Interviewer: The target is an RCK N-terminal domain-containing protein from Bacillota: MEKSQEFILVSAPNKAGEEFIRQLIFKRISFVAIANNRVEQERLHELGCTNMILIDTRDEQTWIIPEFPVSKVFLFESSLNLCCRYLRICRTWTTESIYVITHSSNPRLIYKGLGADVVLHTNHHQVSFLISSIVS

The starting nanobody, numbered sequentially, is: QVQLQESGGGLVQAGGSLRLSCAASGISISGINLAWYRQTPGKQRERIAIIYSNGRTFYVDSVKGRFTISRDDAKNTMYLQMNSLIPEDTAVYYCNLGAWIGEIYRKFWGRGTQVTVSS

A model of the two together, with the target as the first chain:
Amino acid sequence: MEKSQEFILVSAPNKAGEEFIRQLIFKRISFVAIANNRVEQERLHELGCTNMILIDTRDEQTWIIPEFPVSKVFLFESSLNLCCRYLRICRTWTTESIYVITHSSNPRLIYKGLGADVVLHTNHHQVSFLISSIVS
Amino acid sequence: QVQLQESGGGLVQAGGSLRLSCAASGISISGINLAWYRQTPGKQRERIAIIYSNGRTFYVDSVKGRFTISRDDAKNTMYLQMNSLIPEDTAVYYCNLGAWIGEIYRKFWGRGTQVTVSS
Repeated sequence: MEKSQEFILVSAPNKAGEEFIRQLIFKRISFVAIANNRVEQERLHELGCTNMILIDTRDEQTWIIPEFPVSKVFLFESSLNLCCRYLRICRTWTTESIYVITHSSNPRLIYKGLGADVVLHTNHHQVSFLISSIVS
Repeated sequence: QVQLQESGGGLVQAGGSLRLSCAASGISISGINLAWYRQTPGKQRERIAIIYSNGRTFYVDSVKGRFTISRDDAKNTMYLQMNSLIPEDTAVYYCNLGAWIGEIYRKFWGRGTQVTVSS
């Protein structure tokens, strides 16, 4: 019998994503981080993430629907290919909005086609407005 | 062409029950996650229940224990059994799915069905 608390998912392989996570922790907003490998898992743990899932984006056996309901997903882009693989995986986990945060303008249509609801270009200092999308 | 059609809404007294149906056409719902949303005037549409392709379900606290989402993949239909209705359940109810159409992910919504719970 499952509780109905939904969790935000965050993939944060870059500095903007780390800042977003720091703000979530500071504001005591519940979330689950996605790690693509053990090195990333250790780095997220050092940031203070205590709630993580480990996904190998190249091993479909690891793409199991989480034990908890997923609400919004925030994917911070490190590369086009990794972000696209995350989109394909996470799109099947939620009916809610998936945000892609990119430093580049050029792959927006690719991300939208893969199911990103919002694609944002941002400098690393401007992630606090994303917090408003969660609390509002 | 994918279409979703809700039915089963209406006026009901508090404490009553309704069963909503969502019939899909143009796509098989097998292998697809399905959700019910609702919207009250002046508020954003909110997801209240989801049923995954593997049969796992989740509910928001405000409906948990009162509402039951189910699916019948052979009839290409999703249901929402709504019991112990209260006036706060008054809203337009929408069914929702997302699916791959070729390499493009598309979200589909029904037109909505009004549920009105009188005191």

Designer: Every structure and binding outcome here is computed, with no experiment behind it.

Interviewer: The first step is Y to W at position 52, in CDR2. Is affinity likely to rise or fall?

Designer: Likely to fall sharply. Y52 rests against the target's I65 and hydrogen-bonds to the backbone of its W93. The variant has no reliable placement, perhaps because the larger ring fits poorly. The starting design remains the reference.

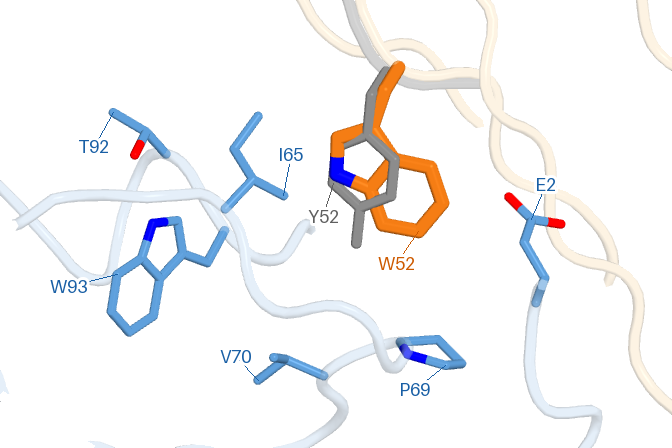
Y to W at position 52 near target I65 and W93, with the old side chain gray, the new one orange and target residues blue. Each close-up shows one of several predicted models, with close polar atoms joined by dashes; a bond that most other predictions lack is treated as absent in the text.

Interviewer: Good or bad for predicted binding: Y to L at position 105, in CDR3?

Designer: Very bad. Y105 lies against target R91, L114 and G115, and its backbone hydrogen-bonds to that of G113. With leucine the docking becomes uncertain, suggesting that this patch needs a flat ring.

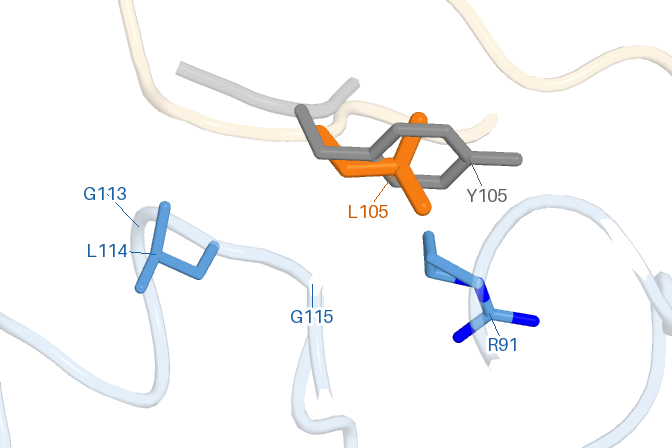
Y to L at position 105, overlaid on the earlier pose beside target R91, L114 and G115.

Interviewer: True or false: N to D at position 96, in CDR3, leaves binding about equal?

Designer: False; predicted binding is far worse. N96 only grazes the target's T95, so contacts don't explain why no dependable pose emerges. A partly buried charge may be costly.

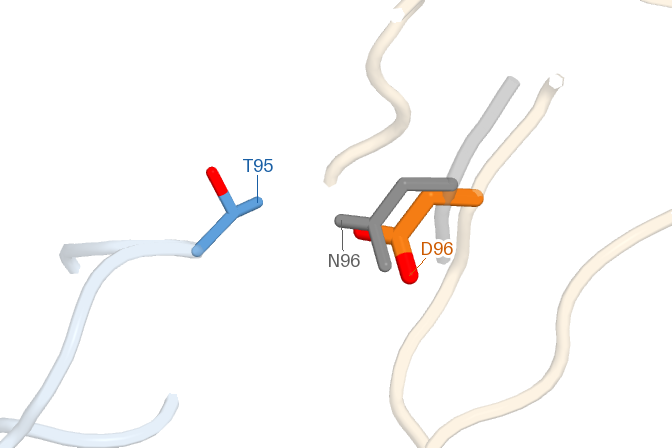
N to D at position 96, near target T95.

Interviewer: Is binding better or worse with Y to L at position 52 and Y to M at position 59, both in CDR2?

Designer: Predicted worse, with an unsettled pose. Y59 merely brushes the target's S4, so I suspect the loss of Y52's ring and hydroxyl, though this step cannot separate the replacements.

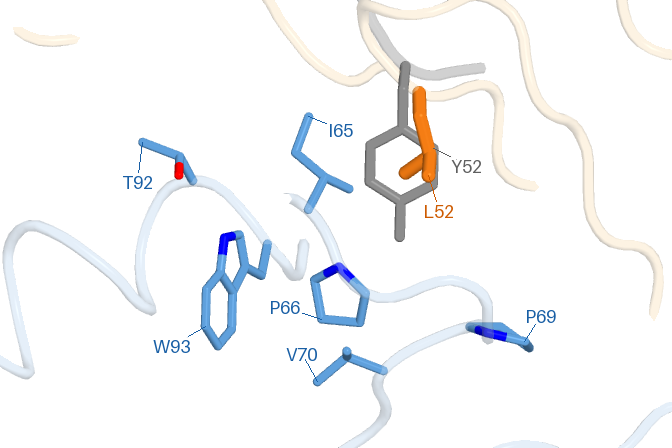
Y to L at position 52, near target I65 and W93.

Interviewer: Would Y to H at position 52 with Y to W at position 105 be preferred over the reference?

Designer: No, the reference is expected to bind far better. Both positions stay aromatic, yet the variant finds no trustworthy pose. Ring size and shape may matter at either site.

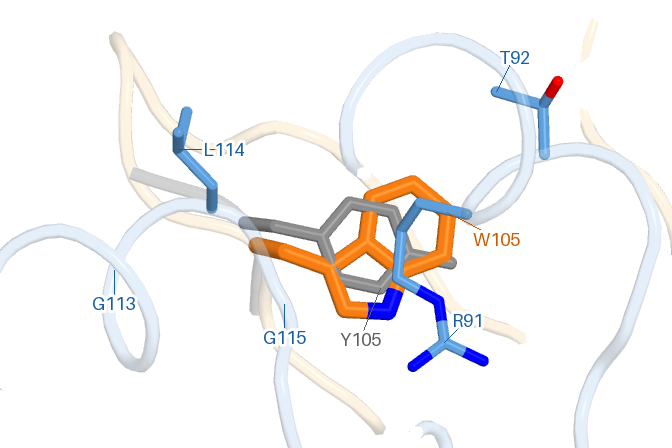
Y to W at position 105, near target R91, L114 and G115.

Interviewer: Gain or loss from I to P at position 50, in CDR2, with Y to F at position 105?

Designer: Likely neither; affinity probably holds. Position 50 skims the target's T95 either way. F105 keeps target R91, G115 and the G113 backbone bond, suggesting that the hydroxyl is dispensable. In the framework, R47 gains a salt bridge to target E96, while Y37 and R47 shed hydrogen bonds. The reference stays.

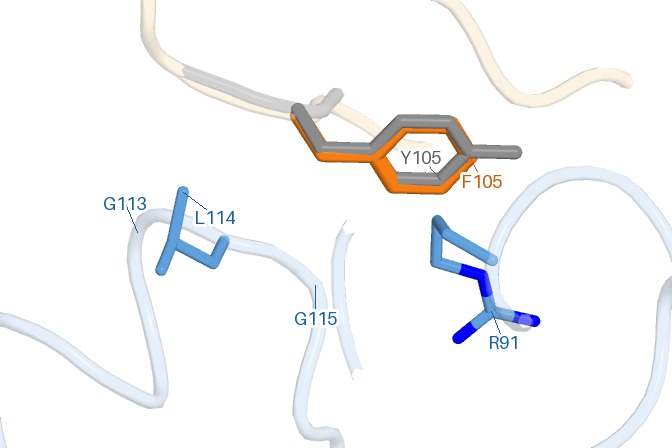
Y to F at position 105, near target R91, G113 and G115.

Interviewer: Good or bad: F to Y at position 58, in CDR2, with K to R at position 107, in CDR3?

Designer: Bad, by prediction. Y58 hydrogen-bonds to the target's E6 but leaves its F68. R107 keeps the salt bridge to target D117 and adds a bond to the E96 backbone, while the binder's D61 loses target S4. New polar contacts need not mean improvement, and neither replacement can be singled out.

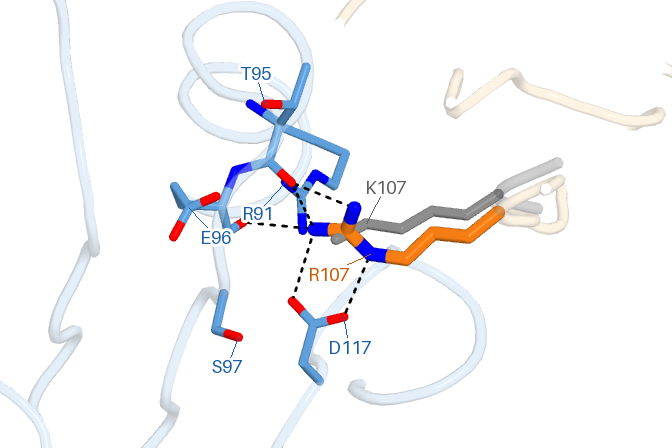
K to R at position 107, near target R91, E96 and D117.

Interviewer: My claim is that Y to R at position 52 with Y to V at position 105 binds about like the reference.

Designer: False; it is modelled as far worse, without a credible pose. A flexible, charged chain and a short, branched one probably cannot supply the tyrosines' flat surfaces.

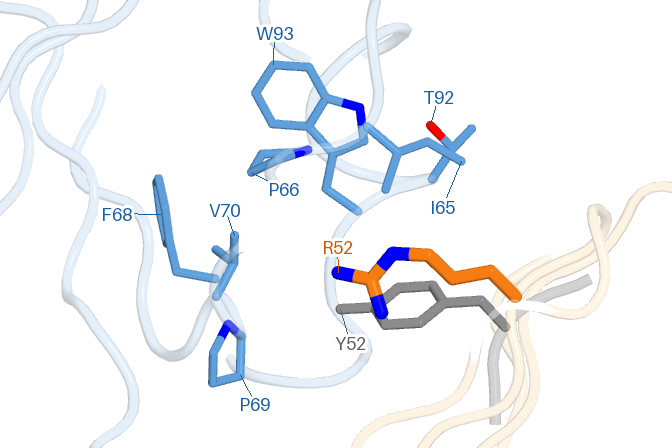
Y to R at position 52, near target I65 and W93.

Interviewer: Better or worse: N to D at position 33, in CDR1, with Y to S at position 105?

Designer: Predicted far worse, and the placement is uncertain. N33 hydrogen-bonds to the backbone of target T92, and aspartate cannot donate such a bond. Serine also removes the ring at 105, which might be enough alone.

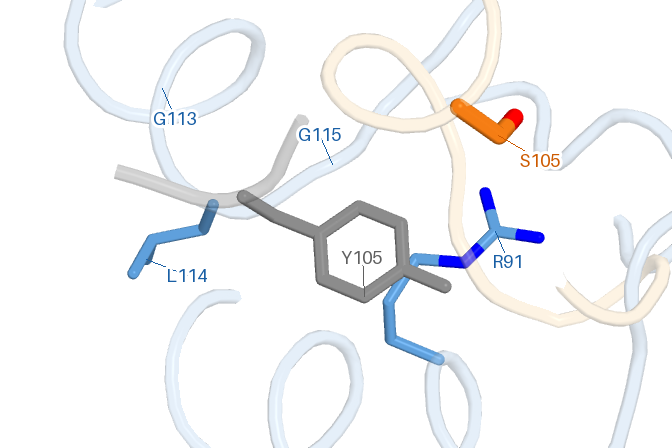
Y to S at position 105, overlaid on the earlier pose beside target R91, L114 and G115.

Interviewer: Would Y to E at position 105 be preferred?

Designer: No, the reference is computed to bind far better. Glutamate could in principle pair with the target's R91, but no convincing pose appears. Covering this patch seems to matter more than matching its charge.

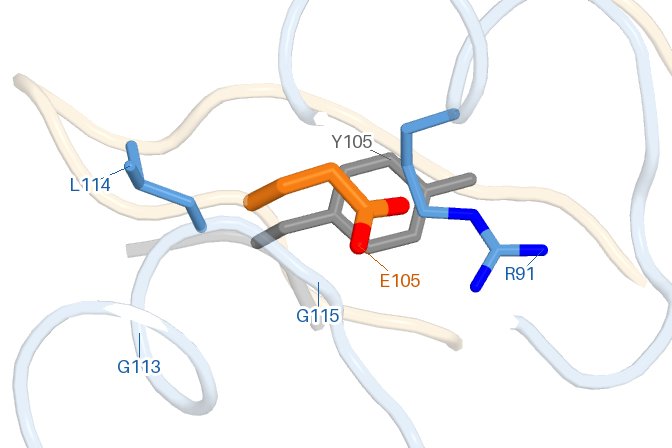
Y to E at position 105, near target R91, L114 and G115.

Interviewer: Is N to V at position 33 likely to gain or lose affinity?

Designer: Likely to gain. Valine gives up the bond to target T92 and nestles against T95. The binder's Y52 also gains contact with target W93 and a bond to the V70 backbone. A small nonpolar side chain may let these surfaces settle together. This becomes the reference.

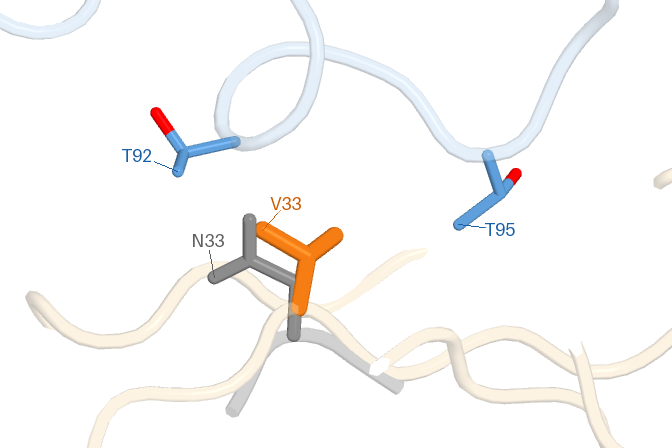
N to V at position 33, near target T92 and T95.

Interviewer: Good or bad: W to Y at position 100, in CDR3?

Designer: Good in the prediction. Tryptophan lies against the target's helical R88, R91 and L114. Tyrosine lets go of R91, keeps the others and hydrogen-bonds to the L114 backbone, which plausibly explains the gain. The reference now carries V33 and Y100.

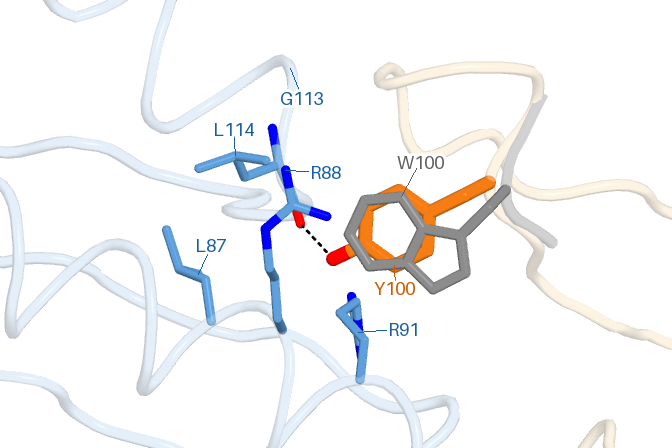
W to Y at position 100, near target R88, R91 and L114.

Interviewer: True or false: Y to L at position 100 binds about as well as that reference?

Designer: False; predicted binding is worse. Leucine touches the target's R91 but loses R88 and L114, including the hydrogen bond. Being hydrophobic appears insufficient without a ring's reach.

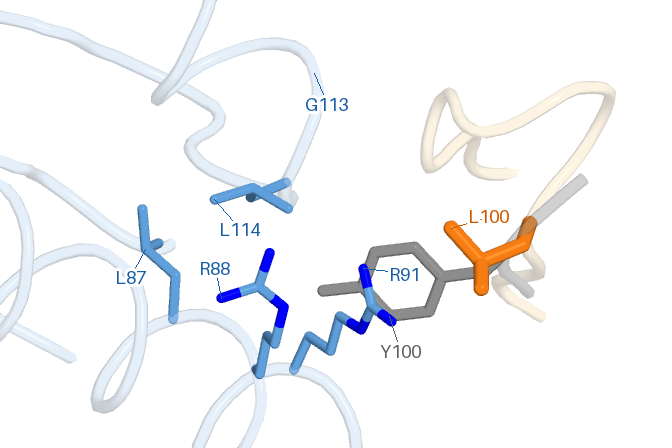
Y to L at position 100, near target R88, R91 and L114.

Interviewer: Does K to L at position 107 leave binding better or worse?

Designer: Neither; modelled binding looks about equal. K107 salt-bridges to the target's D117 but sits near the like-charged R91. Leucine removes both interactions, which may cancel, and meets target T95, where other binder contacts rearrange. The reference keeps lysine.

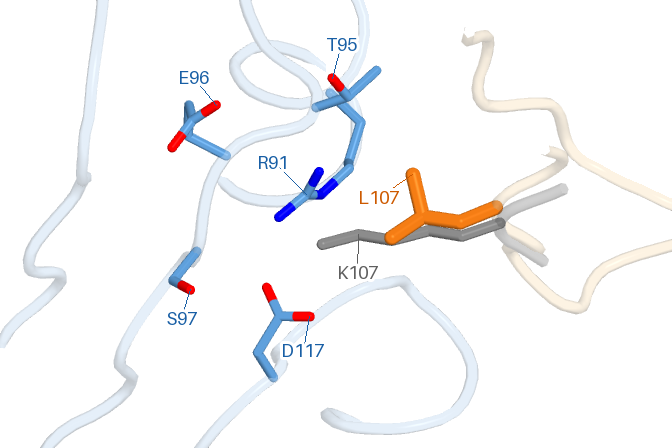
K to L at position 107, near target R91, T95 and D117.

Interviewer: Would Y to D at position 105 be preferred?

Designer: No, the reference is expected to bind far better. Aspartate makes no lasting target contact. The binder's Y100 also loses target R88 and its L114 bond, and I104 loses G113, so the ring at 105 seems to anchor its neighbours.

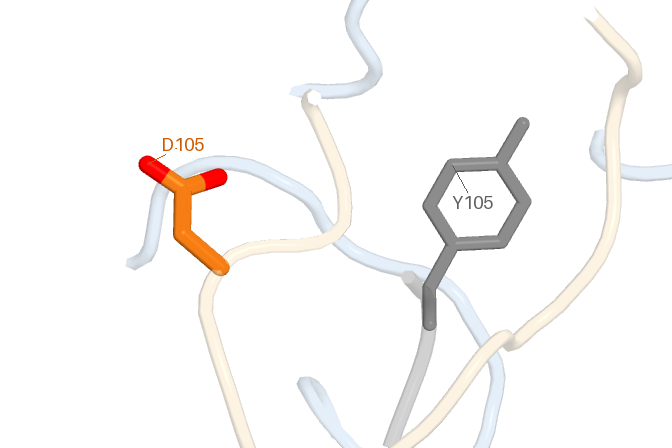
Y to D at position 105, with the old binder overlaid on the new pose and no target residue close enough to draw.

Interviewer: Gain or loss from I to L at position 32, in CDR1, with E to G at position 103, in CDR3?

Designer: A likely gain. Position 32 has no persistent target contact either way. G103 forfeits a salt bridge to target R88 and just brushes G113 and L114. The binder's V33 shifts from target T95 to W93 and T94, and N96 bonds to T95. The loops may seat better, but neither replacement earns the credit alone. Both join the reference.

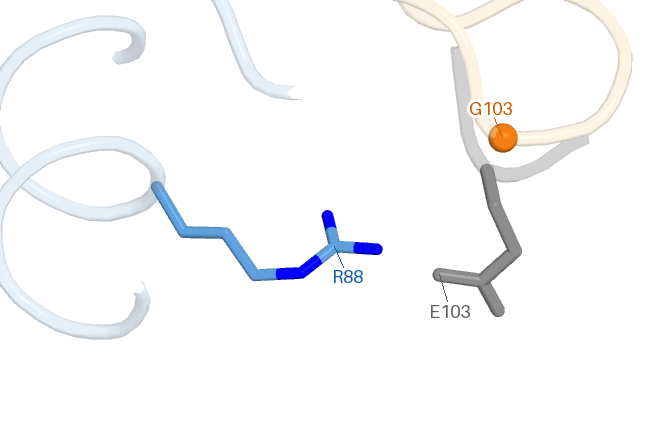
E to G at position 103, near target R88.

Interviewer: Good or bad: R to K at position 56, in CDR2, with Y to K at position 100?

Designer: Predicted to be very bad. K56 salt-bridges to the target's E67 but loses arginine's bonds to the I65 and P66 backbone. K100 abandons target R91 and L114 and puts positive charge near R88. Either change could hurt, and neither is kept.

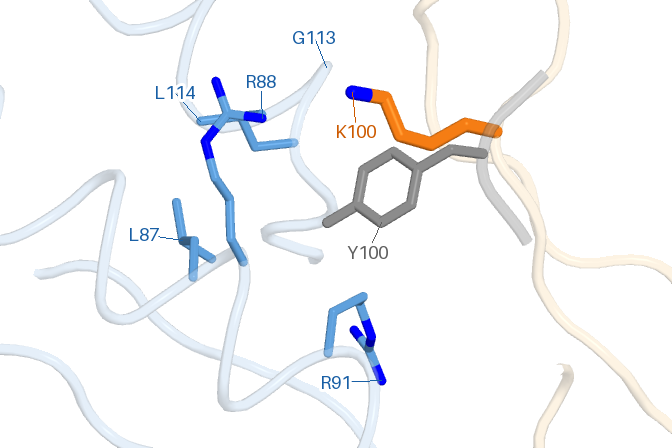
Y to K at position 100, near target R88, R91 and L114.

Interviewer: Which design is best overall?

Designer: The one with L32, V33, Y100 and G103, predicted to bind far better than the start, with a confidently modelled interface: QVQLQESGGGLVQAGGSLRLSCAASGISISGLVLAWYRQTPGKQRERIAIIYSNGRTFYVDSVKGRFTISRDDAKNTMYLQMNSLIPEDTAVYYCNLGAYIGGIYRKFWGRGTQVTVSS

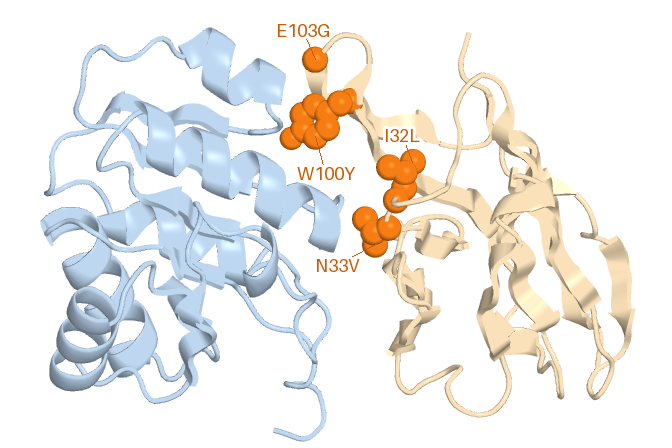
The final complex, with the target pale blue, the binder pale orange and side chains differing from the start as orange spheres.

Interviewer: What does this target want from a binder?

Designer: The predictions favor tyrosine at 52 against target I65 and W93, and tyrosine, or probably phenylalanine, at 105 over R91 and G115. At 100 they favor tyrosine, which both covers L114 and bonds to its backbone, and at 33 a small nonpolar valine beside W93 and T94.

In support, the binder's R56 and F58 hold the target loop from I65 to P69, while Y37 and R47 engage target E96 and, through R47, E6. Salt bridges from 103 and 107 appear expendable.

The predictions argue against replacing Y52, putting leucine or an acid at 105, using leucine at 100 or placing aspartate at 96. Lysine at 100 is suspect too, though it appears only in a pair.